Mutating a helical minibinder against ribosome-binding factor A

The target was ribosome-binding factor A from Verrucomicrobiota, or a domain of it: MGQRTQRVNELVKREISNYLHIRYRSECVRWTITSVDVSPDLRNGTVAYSVLGDETHFREAAAFFRKKVGEIRKEVGRHVVLKYSPKLRFVRDEGIERGNRVIEILEGLPETTEKDSDEFSDPNSELFQDNAP

The starting design was a minibinder of 78 residues: SSRIIRIIRKLRKLLRKLRAKARAGEPFTISEIKRLMSLLEEALRILDAGEGSPEDRDELIDMIWEGLNYIVMFIHSQ

This is the structural model for those sequences.
């Protein structure tokens, strides 16, 4: 993935997250945008989100994004000036559940402790600088 | 209620530390993320119960938003 595409992904992710935080603070408090993947032609974008909660909370999130996708796309277009306004698709990401599993593995090993430390591989250390609200 | 004020105080302290680490490019520790997850879950239970003043609930909501962002950062750094 090129640096230009990665930068677009970060801008769109930030804009979606900011919009939801400003406009839907309470409704989206359990949900977070984990990544955005905008196609190279800028016509399509996949928005991954994760949920702190159970399957009921996930179903609520899916219904919300299905209902609000057009509104969110419009708001992204107002603040992220791109050649095209990408059509958005919201998909489930188990990132929060995966993080919980890492913590449980490290703390709750029942008998033996041999674990491969590379299971969650390659941190993107430069991304820490871009998450300020 | 005093429960929401206590969770706000604990989250404020932890988030201040994590915010400084994020700005400095320092990684979060497992202990920090474990504590953050625990506090976020308690915060959500307090909100679900309808406790606290509107002002305190508003502040807590924003803290949950910030906290979840750090959880995602930690997961991506693994």
């Amino acid at each position: 993935m090129g640096q230009r595409t990665q930068r677009v992904n970060e801008l769109v992710k930030r804009e979606i997250s900011n919009y939801l935080h400003i406009r839907y603070r309470s409704e989206c408090v359990r949900w977070t945008i984990t990544s955005v993947d905008v196609s190279p032609d800028l016509r399509n974008g996949t928005v991954a989100y994760s949920v702190l909660g159970d399957e009921t909370h996930f179903r609520e999130a899916a219904a919300f994004f299905r209902k609000k996708v057009g509104e969110i796309r419009k708001e992204v277009g107002r603040h992220v000036v791109l050649k095209y306004s990408p059509k958005l698709r919201f998909v489930r990401d188990e990132g929060i559940e995966r993080g919980n599993r890492v913590i449980e593995i490290l703390e709750g090993l029942p008998e033996t402790t041999e674990k491969d430390s590379d299971e969650f591989s390659d941190p993107n250390s430069e991304l820490f600088q871009d998450n300020a609200p | 209620s005093s429960r929401i004020i206590r969770i706000i105080r604990k989250l404020r302290k932890l988030l201040r530390k994590l915010r400084a680490k994020a700005r400095a490019g320092e990684p979060f520790t497992i202990s920090e993320i474990k504590r953050l997850m625990s506090l976020l879950e308690e915060a959500l239970r307090i909100l679900d119960a309808g406790e606290g003043s509107p002002e305190d609930r508003d502040e807590l909501i924003d803290m949950i938003w910030e906290g979840l962002n750090y959880i995602v950062m930690f997961i991506h750094s693994q």

The binder met the target with its second and third helices. At one end of the site, binder Asp58 and Asp62 formed salt bridges with target Arg25, and binder Asp48 paired with target Arg30. Nearby, binder Ile61, Ile64 and Trp65 gathered around target Val29, while binder Leu44 and Leu68 lay against target Leu52. The site continued past target Thr32 and Thr34 to Ile96, Ile103 and Leu106. All structures here, and all gains, losses and ties, were computed rather than measured.

Round 1. Mutating binder arginine 23 to methionine and aspartate 58 to asparagine was predicted to be harmless. Position 23 had no lasting contact with the target in either form. Asn58 gave up the salt bridge to target Arg25 but kept the packing and backbone hydrogen bond, suggesting that this charge was dispensable. The starting design remained the best so far.

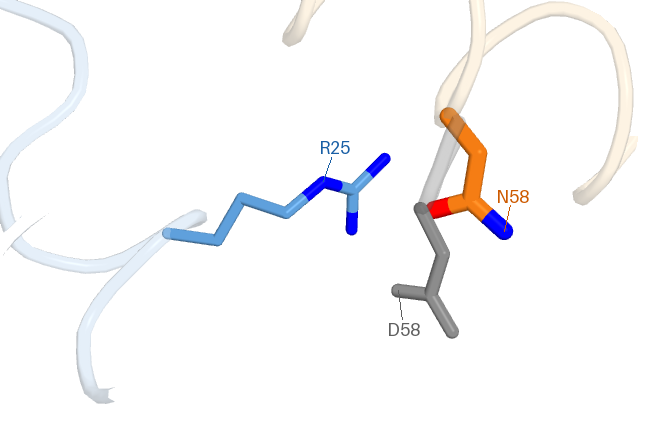
Binder aspartate 58 to asparagine beside target Arg25, with the old side chain in gray, the new one in orange and the target residue in blue. Here and below, any dashes link polar atoms that lie close in one sampled model; a bond that most other predictions lack is treated as absent in the text.

Round 2. Changing binder serine 77 to alanine left predicted binding about the same. Neither side chain, near the end of helix 3, engaged the target steadily. The binder moved and its Ile61 lost touch with target Ser26, at no evident cost. The mutation was not kept.

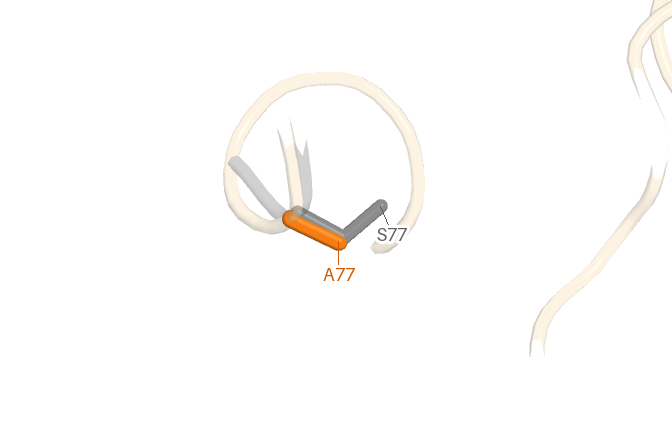
Binder serine 77 to alanine, with the old binder laid onto the new pose and no target residue close enough to draw.

Round 3. With aspartate 58 to leucine and isoleucine 64 to glutamine, the binder was far less likely to bind, by the model. Leu58 still touched target Arg25, but without the salt bridge or hydrogen bond, and binder Trp65 also lost its hold on that arginine. Gln64 put a polar amide against the nonpolar target Val29. Either mutation could have been responsible, and both were discarded.

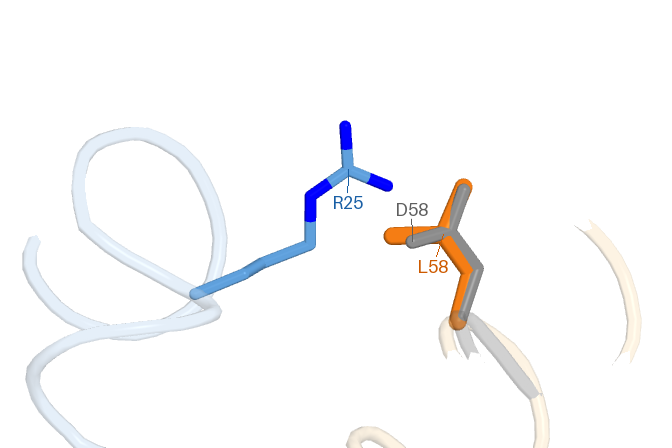
Binder aspartate 58 to leucine near target Arg25, with the old binder laid onto the new pose.

Round 4. Binder aspartate 58 to glutamine made no real difference to predicted binding. Gln58 only grazed target Arg25, so the aspartate's close interactions seemed unnecessary, perhaps because binder Asp62 also paired with that arginine. This cast some suspicion on Gln64 in round 3, without clearing Leu58. The starting design stayed in place.

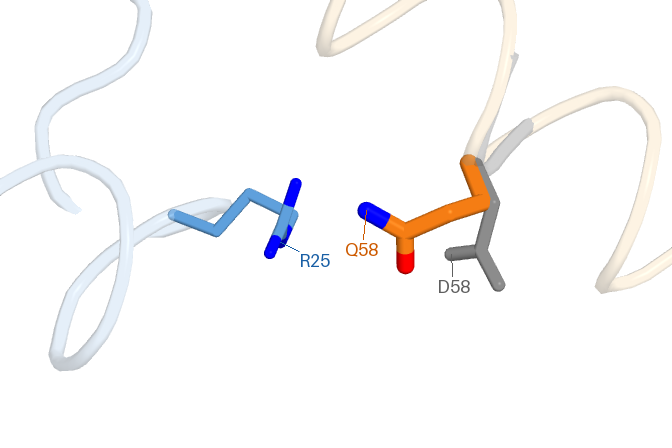
Binder aspartate 58 to glutamine near target Arg25, with the old binder laid onto the new pose.

Round 5. Mutating isoleucine 64 to valine and isoleucine 75 to lysine gave a better predicted binder. The smaller Val64 kept a nonpolar contact with target Val29, which binder Leu44 now also reached as the pose adjusted. Lys75 rested against target Gly95, whereas Ile75 had met target Ile96. A better fit at either spot could explain the gain. Both mutations were carried forward in the new best design so far.

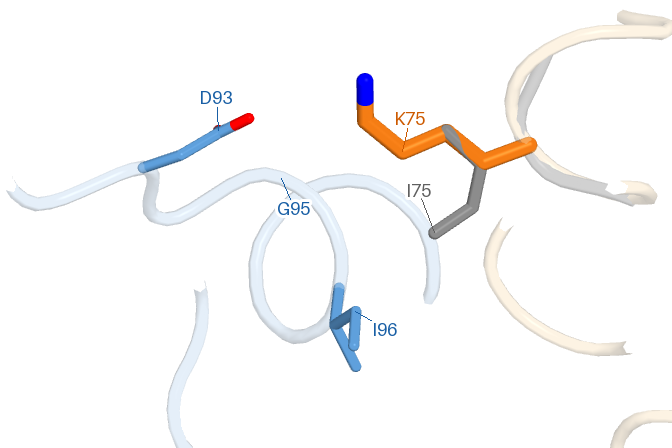
Binder isoleucine 75 to lysine with target Asp93, Gly95 and Ile96, the old binder laid onto the new pose.

Round 6. Binder glutamate 32 to lysine was predicted to be neutral. This reversed a charge on helix 2, but neither residue had a steady partner on the target. Some contacts of binder Asp58 and Trp65 with target Arg25 slipped away without apparent penalty. Glu32 was retained.

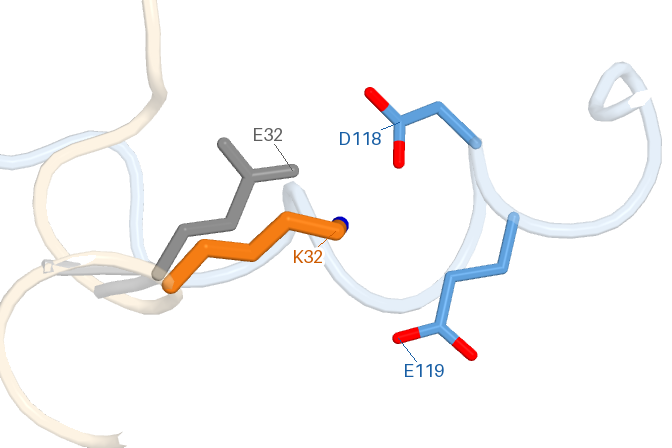
Binder glutamate 32 to lysine with target Asp118 and Glu119, the old binder laid onto the new pose.

Round 7. After binder leucine 40 to phenylalanine, predicted binding was much weaker. Leu40 had only brushed target Leu52, while the ring settled against it and the binder shifted. That added contact did not explain the loss, though the bulkier, rigid side chain may have crowded its neighbours. The mutation was rejected.

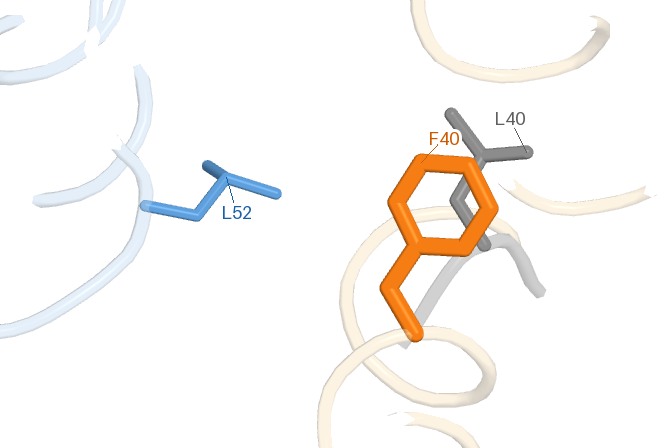
Binder leucine 40 to phenylalanine beside target Leu52.

Round 8. Changing binder lysine 34 to aspartate left the design about as likely to bind, by the model. Lys34 had formed a salt bridge with target Glu107 at the start, but had no stable contact in the best design so far. Asp34 had none either, which probably explained why reversing the charge mattered so little. It was not adopted.

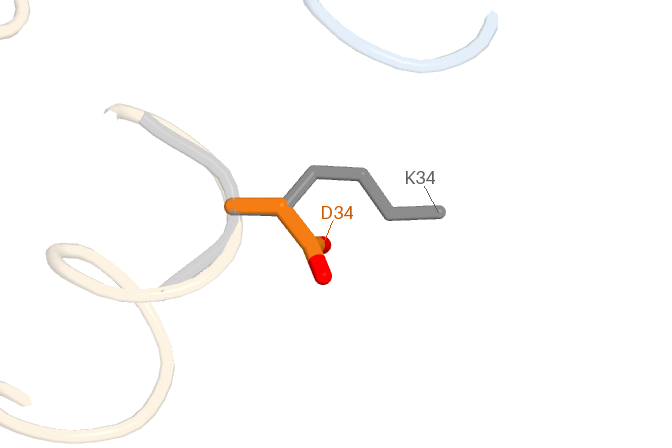
Binder lysine 34 to aspartate, with the old binder laid onto the new pose and no target residue near enough to draw.

Round 9. Binder lysine 34 to phenylalanine was predicted to be harmless. Unlike the lysine, the ring reached target Glu104, but a charged side chain presumably offered it little nonpolar surface to bury. Lys34 stayed.

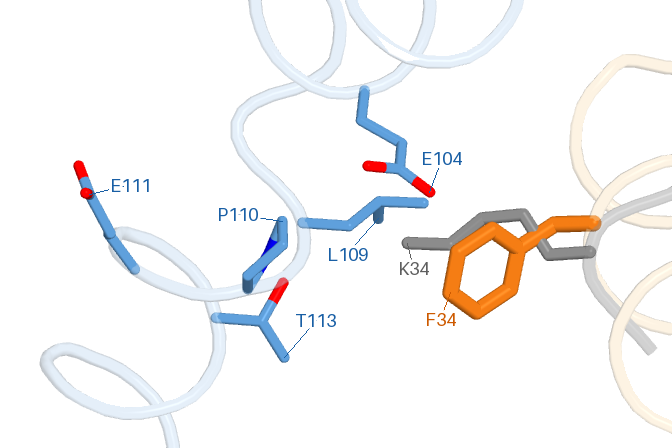
Binder lysine 34 to phenylalanine with target Glu104, Leu109, Pro110, Glu111 and Thr113.

Round 10. Mutating glutamate 42 to tyrosine gave neither a better nor a poorer predicted binder. Glu42 had made no consistent contact, whereas Tyr42 lay against target Leu106. An aromatic ring suits a leucine, so the contacts did not explain the absence of a gain. The best design so far was unchanged.

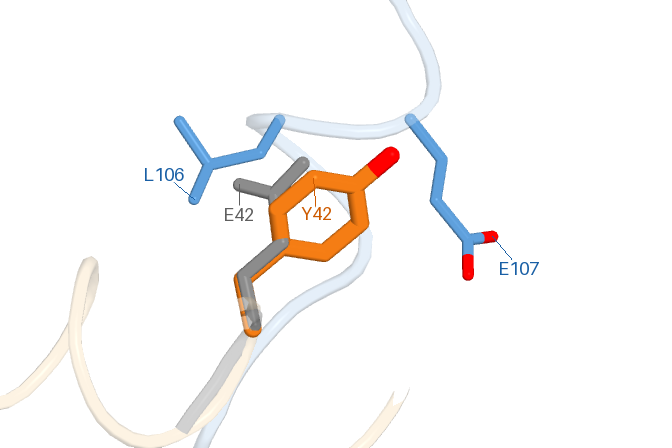
Binder glutamate 42 to tyrosine with target Leu106 and Glu107, the old binder laid onto the new pose.

Round 11. Binder tryptophan 65 to histidine was predicted to be helpful. Trp65 had spread across target Leu20, His21, Arg25, Cys28 and Val29 and hydrogen bonded to the Arg25 backbone, while His65 touched only target His21. The smaller ring may have let the helices settle differently, since binder Ile33 now met target Leu106. His65 joined Val64 and Lys75 in the best design so far.

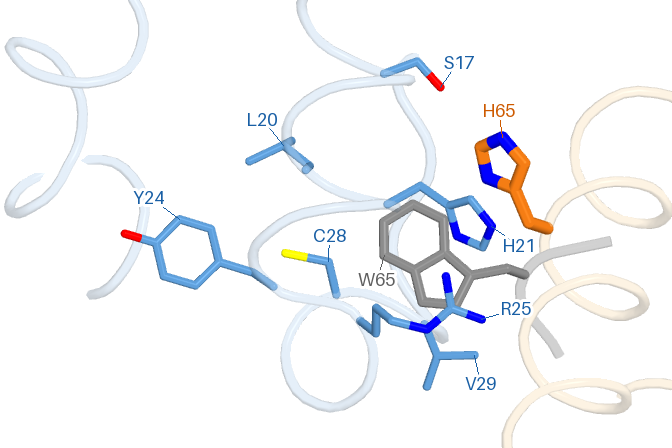
Binder tryptophan 65 to histidine among target residues including Leu20, His21, Arg25, Cys28 and Val29.

Round 12. With binder isoleucine 30 to leucine and histidine 65 to glutamine, predicted binding was weaker. Ile30 had rested on target Leu106 and Leu109, but Leu30 scarcely reached Leu106. Gln65 stayed against target His21 and added hydrogen bonds to the target backbone at Cys28, Val29 and Trp31. Meanwhile, binder Ile61 left target Arg25, and binder His76 lost its hydrogen bond to the backbone of target Thr34. The new bonds may have drawn helix 3 out of position. Neither mutation was kept.

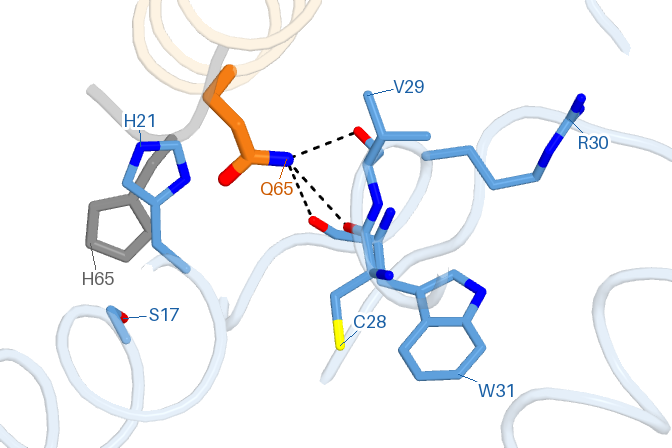
Binder histidine 65 to glutamine among target residues including His21, Cys28, Val29 and Trp31.

Round 13. Binder leucine 68 to asparagine was predicted to be very harmful. Leu68 had fitted against target Arg30 and Thr32 in the middle of the site. The shorter, polar Asn68 exchanged that packing for a hydrogen bond to the backbone of target Val29. Other contacts rearranged, with binder Met37 leaving target Leu52 and binder Ile71 leaving target Ile96. A hydrogen bond apparently could not replace the leucine's nonpolar fit, and Leu68 stayed.

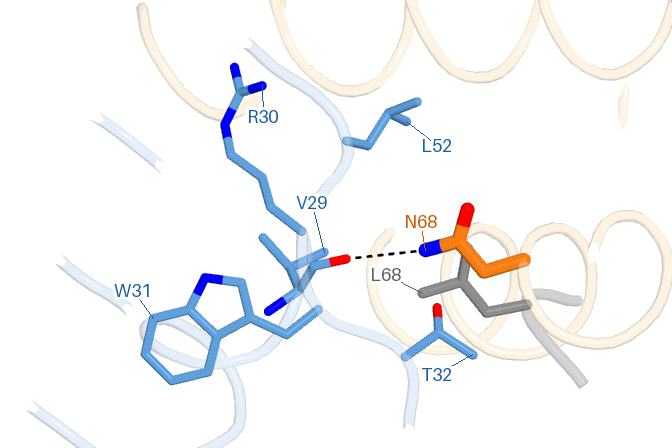
Binder leucine 68 to asparagine with target Val29, Arg30, Trp31, Thr32 and Leu52.

Round 14. Combining histidine 65 to tyrosine with leucine 68 to lysine produced a poorer predicted binder. Tyr65 reached beyond target His21 to hydrogen bond with the backbone of target Arg25 and Val29. Lys68 bonded to the target backbone at Cys28, Val29 and Trp31, but binder Asp62, Val72 and Lys75 lost interactions with target His21, Thr34 and Gly95, respectively. Burying a charge in place of Leu68 was a plausible cost, although the tyrosine could also have contributed. The pair was dropped.

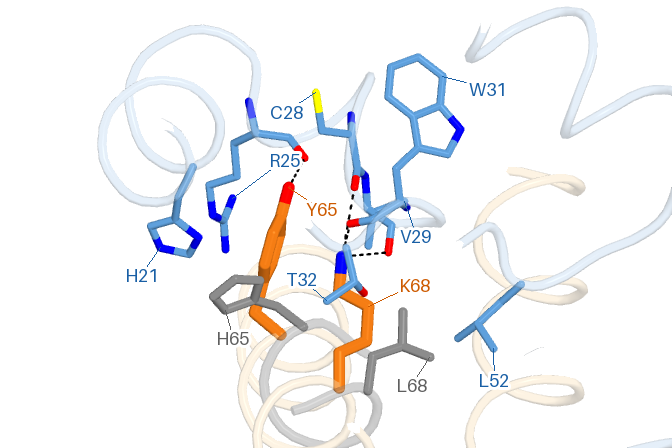
Binder leucine 68 to lysine and histidine 65 to tyrosine among target residues including His21, Arg25, Val29, Trp31 and Leu52.

Round 15. Binder methionine 37 to isoleucine and valine 72 to phenylalanine made the design far less likely to bind, by the model. Met37 had spanned target Leu52 and Val102, whereas the branched Ile37 met target Gly99, Val102 and Ile103. Val72 had sat on target Thr34, and Phe72 extended to target Thr32, Ser50 and Ile96 as well. Binder His76 lost its hydrogen bond to target Thr34. Crowding by the ring or the loss of methionine's reach might have been to blame, and neither mutation went forward.

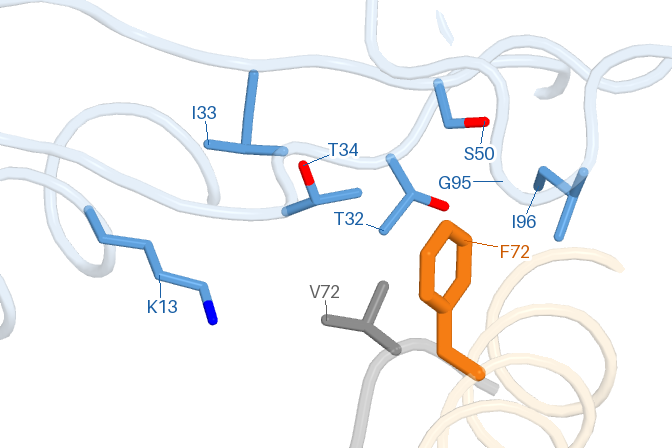
Binder valine 72 to phenylalanine among target residues including Thr32, Thr34, Ser50 and Ile96.

Round 16. On its own, binder isoleucine 30 to leucine left predicted binding essentially unchanged. Position 30 lost its contacts with target Leu106 and Leu109, and binder Ile33 also came away from Leu106. This edge of the interface therefore seemed forgiving, which pointed to Gln65, alone or in combination, as the problem in round 12. Ile30 was retained.

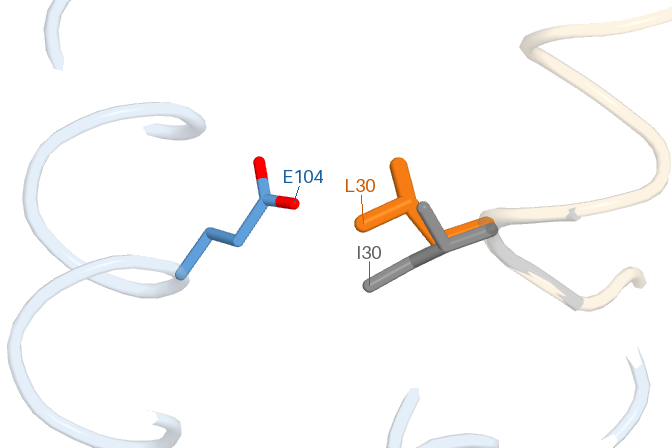
Binder isoleucine 30 to leucine with target Glu104, the old binder laid onto the new pose.

Round 17. Mutating binder isoleucine 61 to tryptophan and leucine 68 to methionine made predicted binding far weaker. Ile61 had nestled against target Arg25 and Val29, and Leu68 against target Arg30 and Thr32. The variant could not be placed reliably on the target, so there were no new contacts to interpret. Tryptophan may have been too large, or methionine a poor match in shape. Both were rejected.

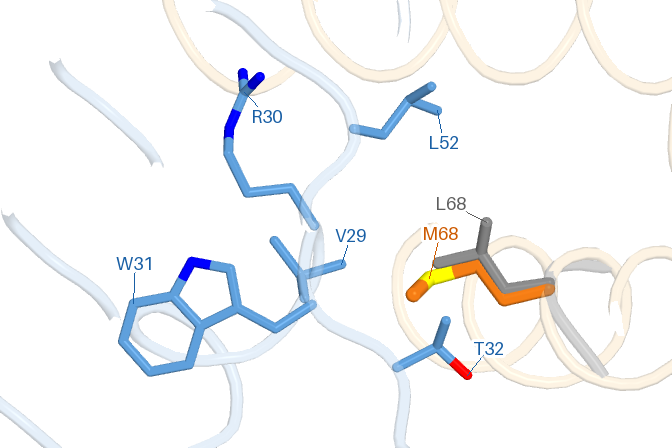
Binder leucine 68 to methionine with target Val29, Arg30, Trp31, Thr32 and Leu52, the variant laid onto the earlier design's pose.

Round 18. Binder glutamate 41 to glutamine, together with histidine 65 to tryptophan, was predicted to be harmless. Glu41 had only skimmed target Leu52 and Arg98, while the uncharged Gln41 sat against Leu52. Trp65 touched target His21 and hydrogen bonded to target Ser17, and binder Lys75 gained a salt bridge with target Asp93. Given round 11, Gln41 may have offset a cost of tryptophan, or the ring's different placement may have avoided it. The best design so far stood.

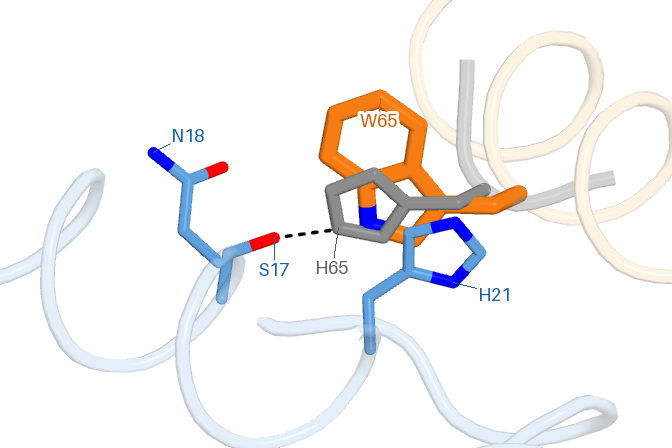
Binder histidine 65 to tryptophan with target Ser17, Asn18 and His21.

The best design overall came from round 11 and was a better predicted binder than the start. It carried isoleucine 64 to valine, tryptophan 65 to histidine and isoleucine 75 to lysine.

Its sequence was: SSRIIRIIRKLRKLLRKLRAKARAGEPFTISEIKRLMSLLEEALRILDAGEGSPEDRDELIDMVHEGLNYIVMFKHSQ

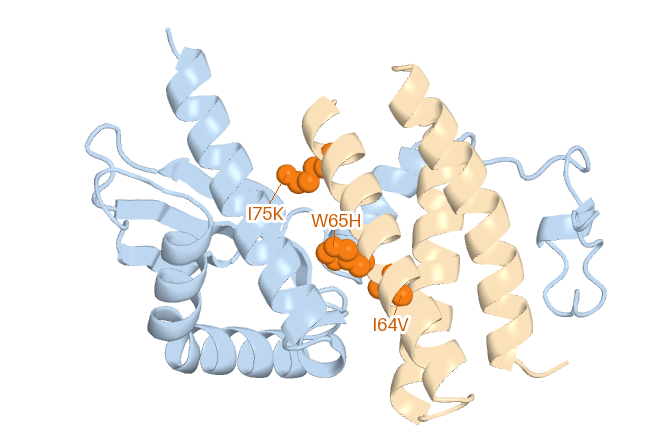
The whole final complex, with the target in pale blue, the binder in pale orange and the side chains that differ from the start as orange spheres.

For this target, the predictions favored a core of modestly sized nonpolar side chains. Binder Leu44, Ile61 and Val64 surrounded target Val29, binder Met37 spanned target Leu52 and Val102, and binder Ile71 and Val72 met target Ile96 and Thr34. The clearest preference was for binder Leu68 against target Arg30 and Thr32, since every variant that replaced it was a poorer predicted binder.

Around that core, the favored design set binder Asp48 and Asp62 against target Arg30 and Arg25, binder His65 against target His21, and binder Lys75 and His76 against target Gly95 and the Thr34 backbone. Binder position 58 accepted uncharged polar residues, and positions 23, 30, 32, 34, 42 and 77 tolerated the mutations tried without benefit.

The predictions argued against phenylalanine at binder position 40 and a polar residue at 68. Less certainly, because they came with other mutations, they also disfavored large rings at 61 and 72 and glutamine at 64 or 65. Extra contacts alone were a poor guide to predicted binding, probably because one new side chain could shift the whole binder.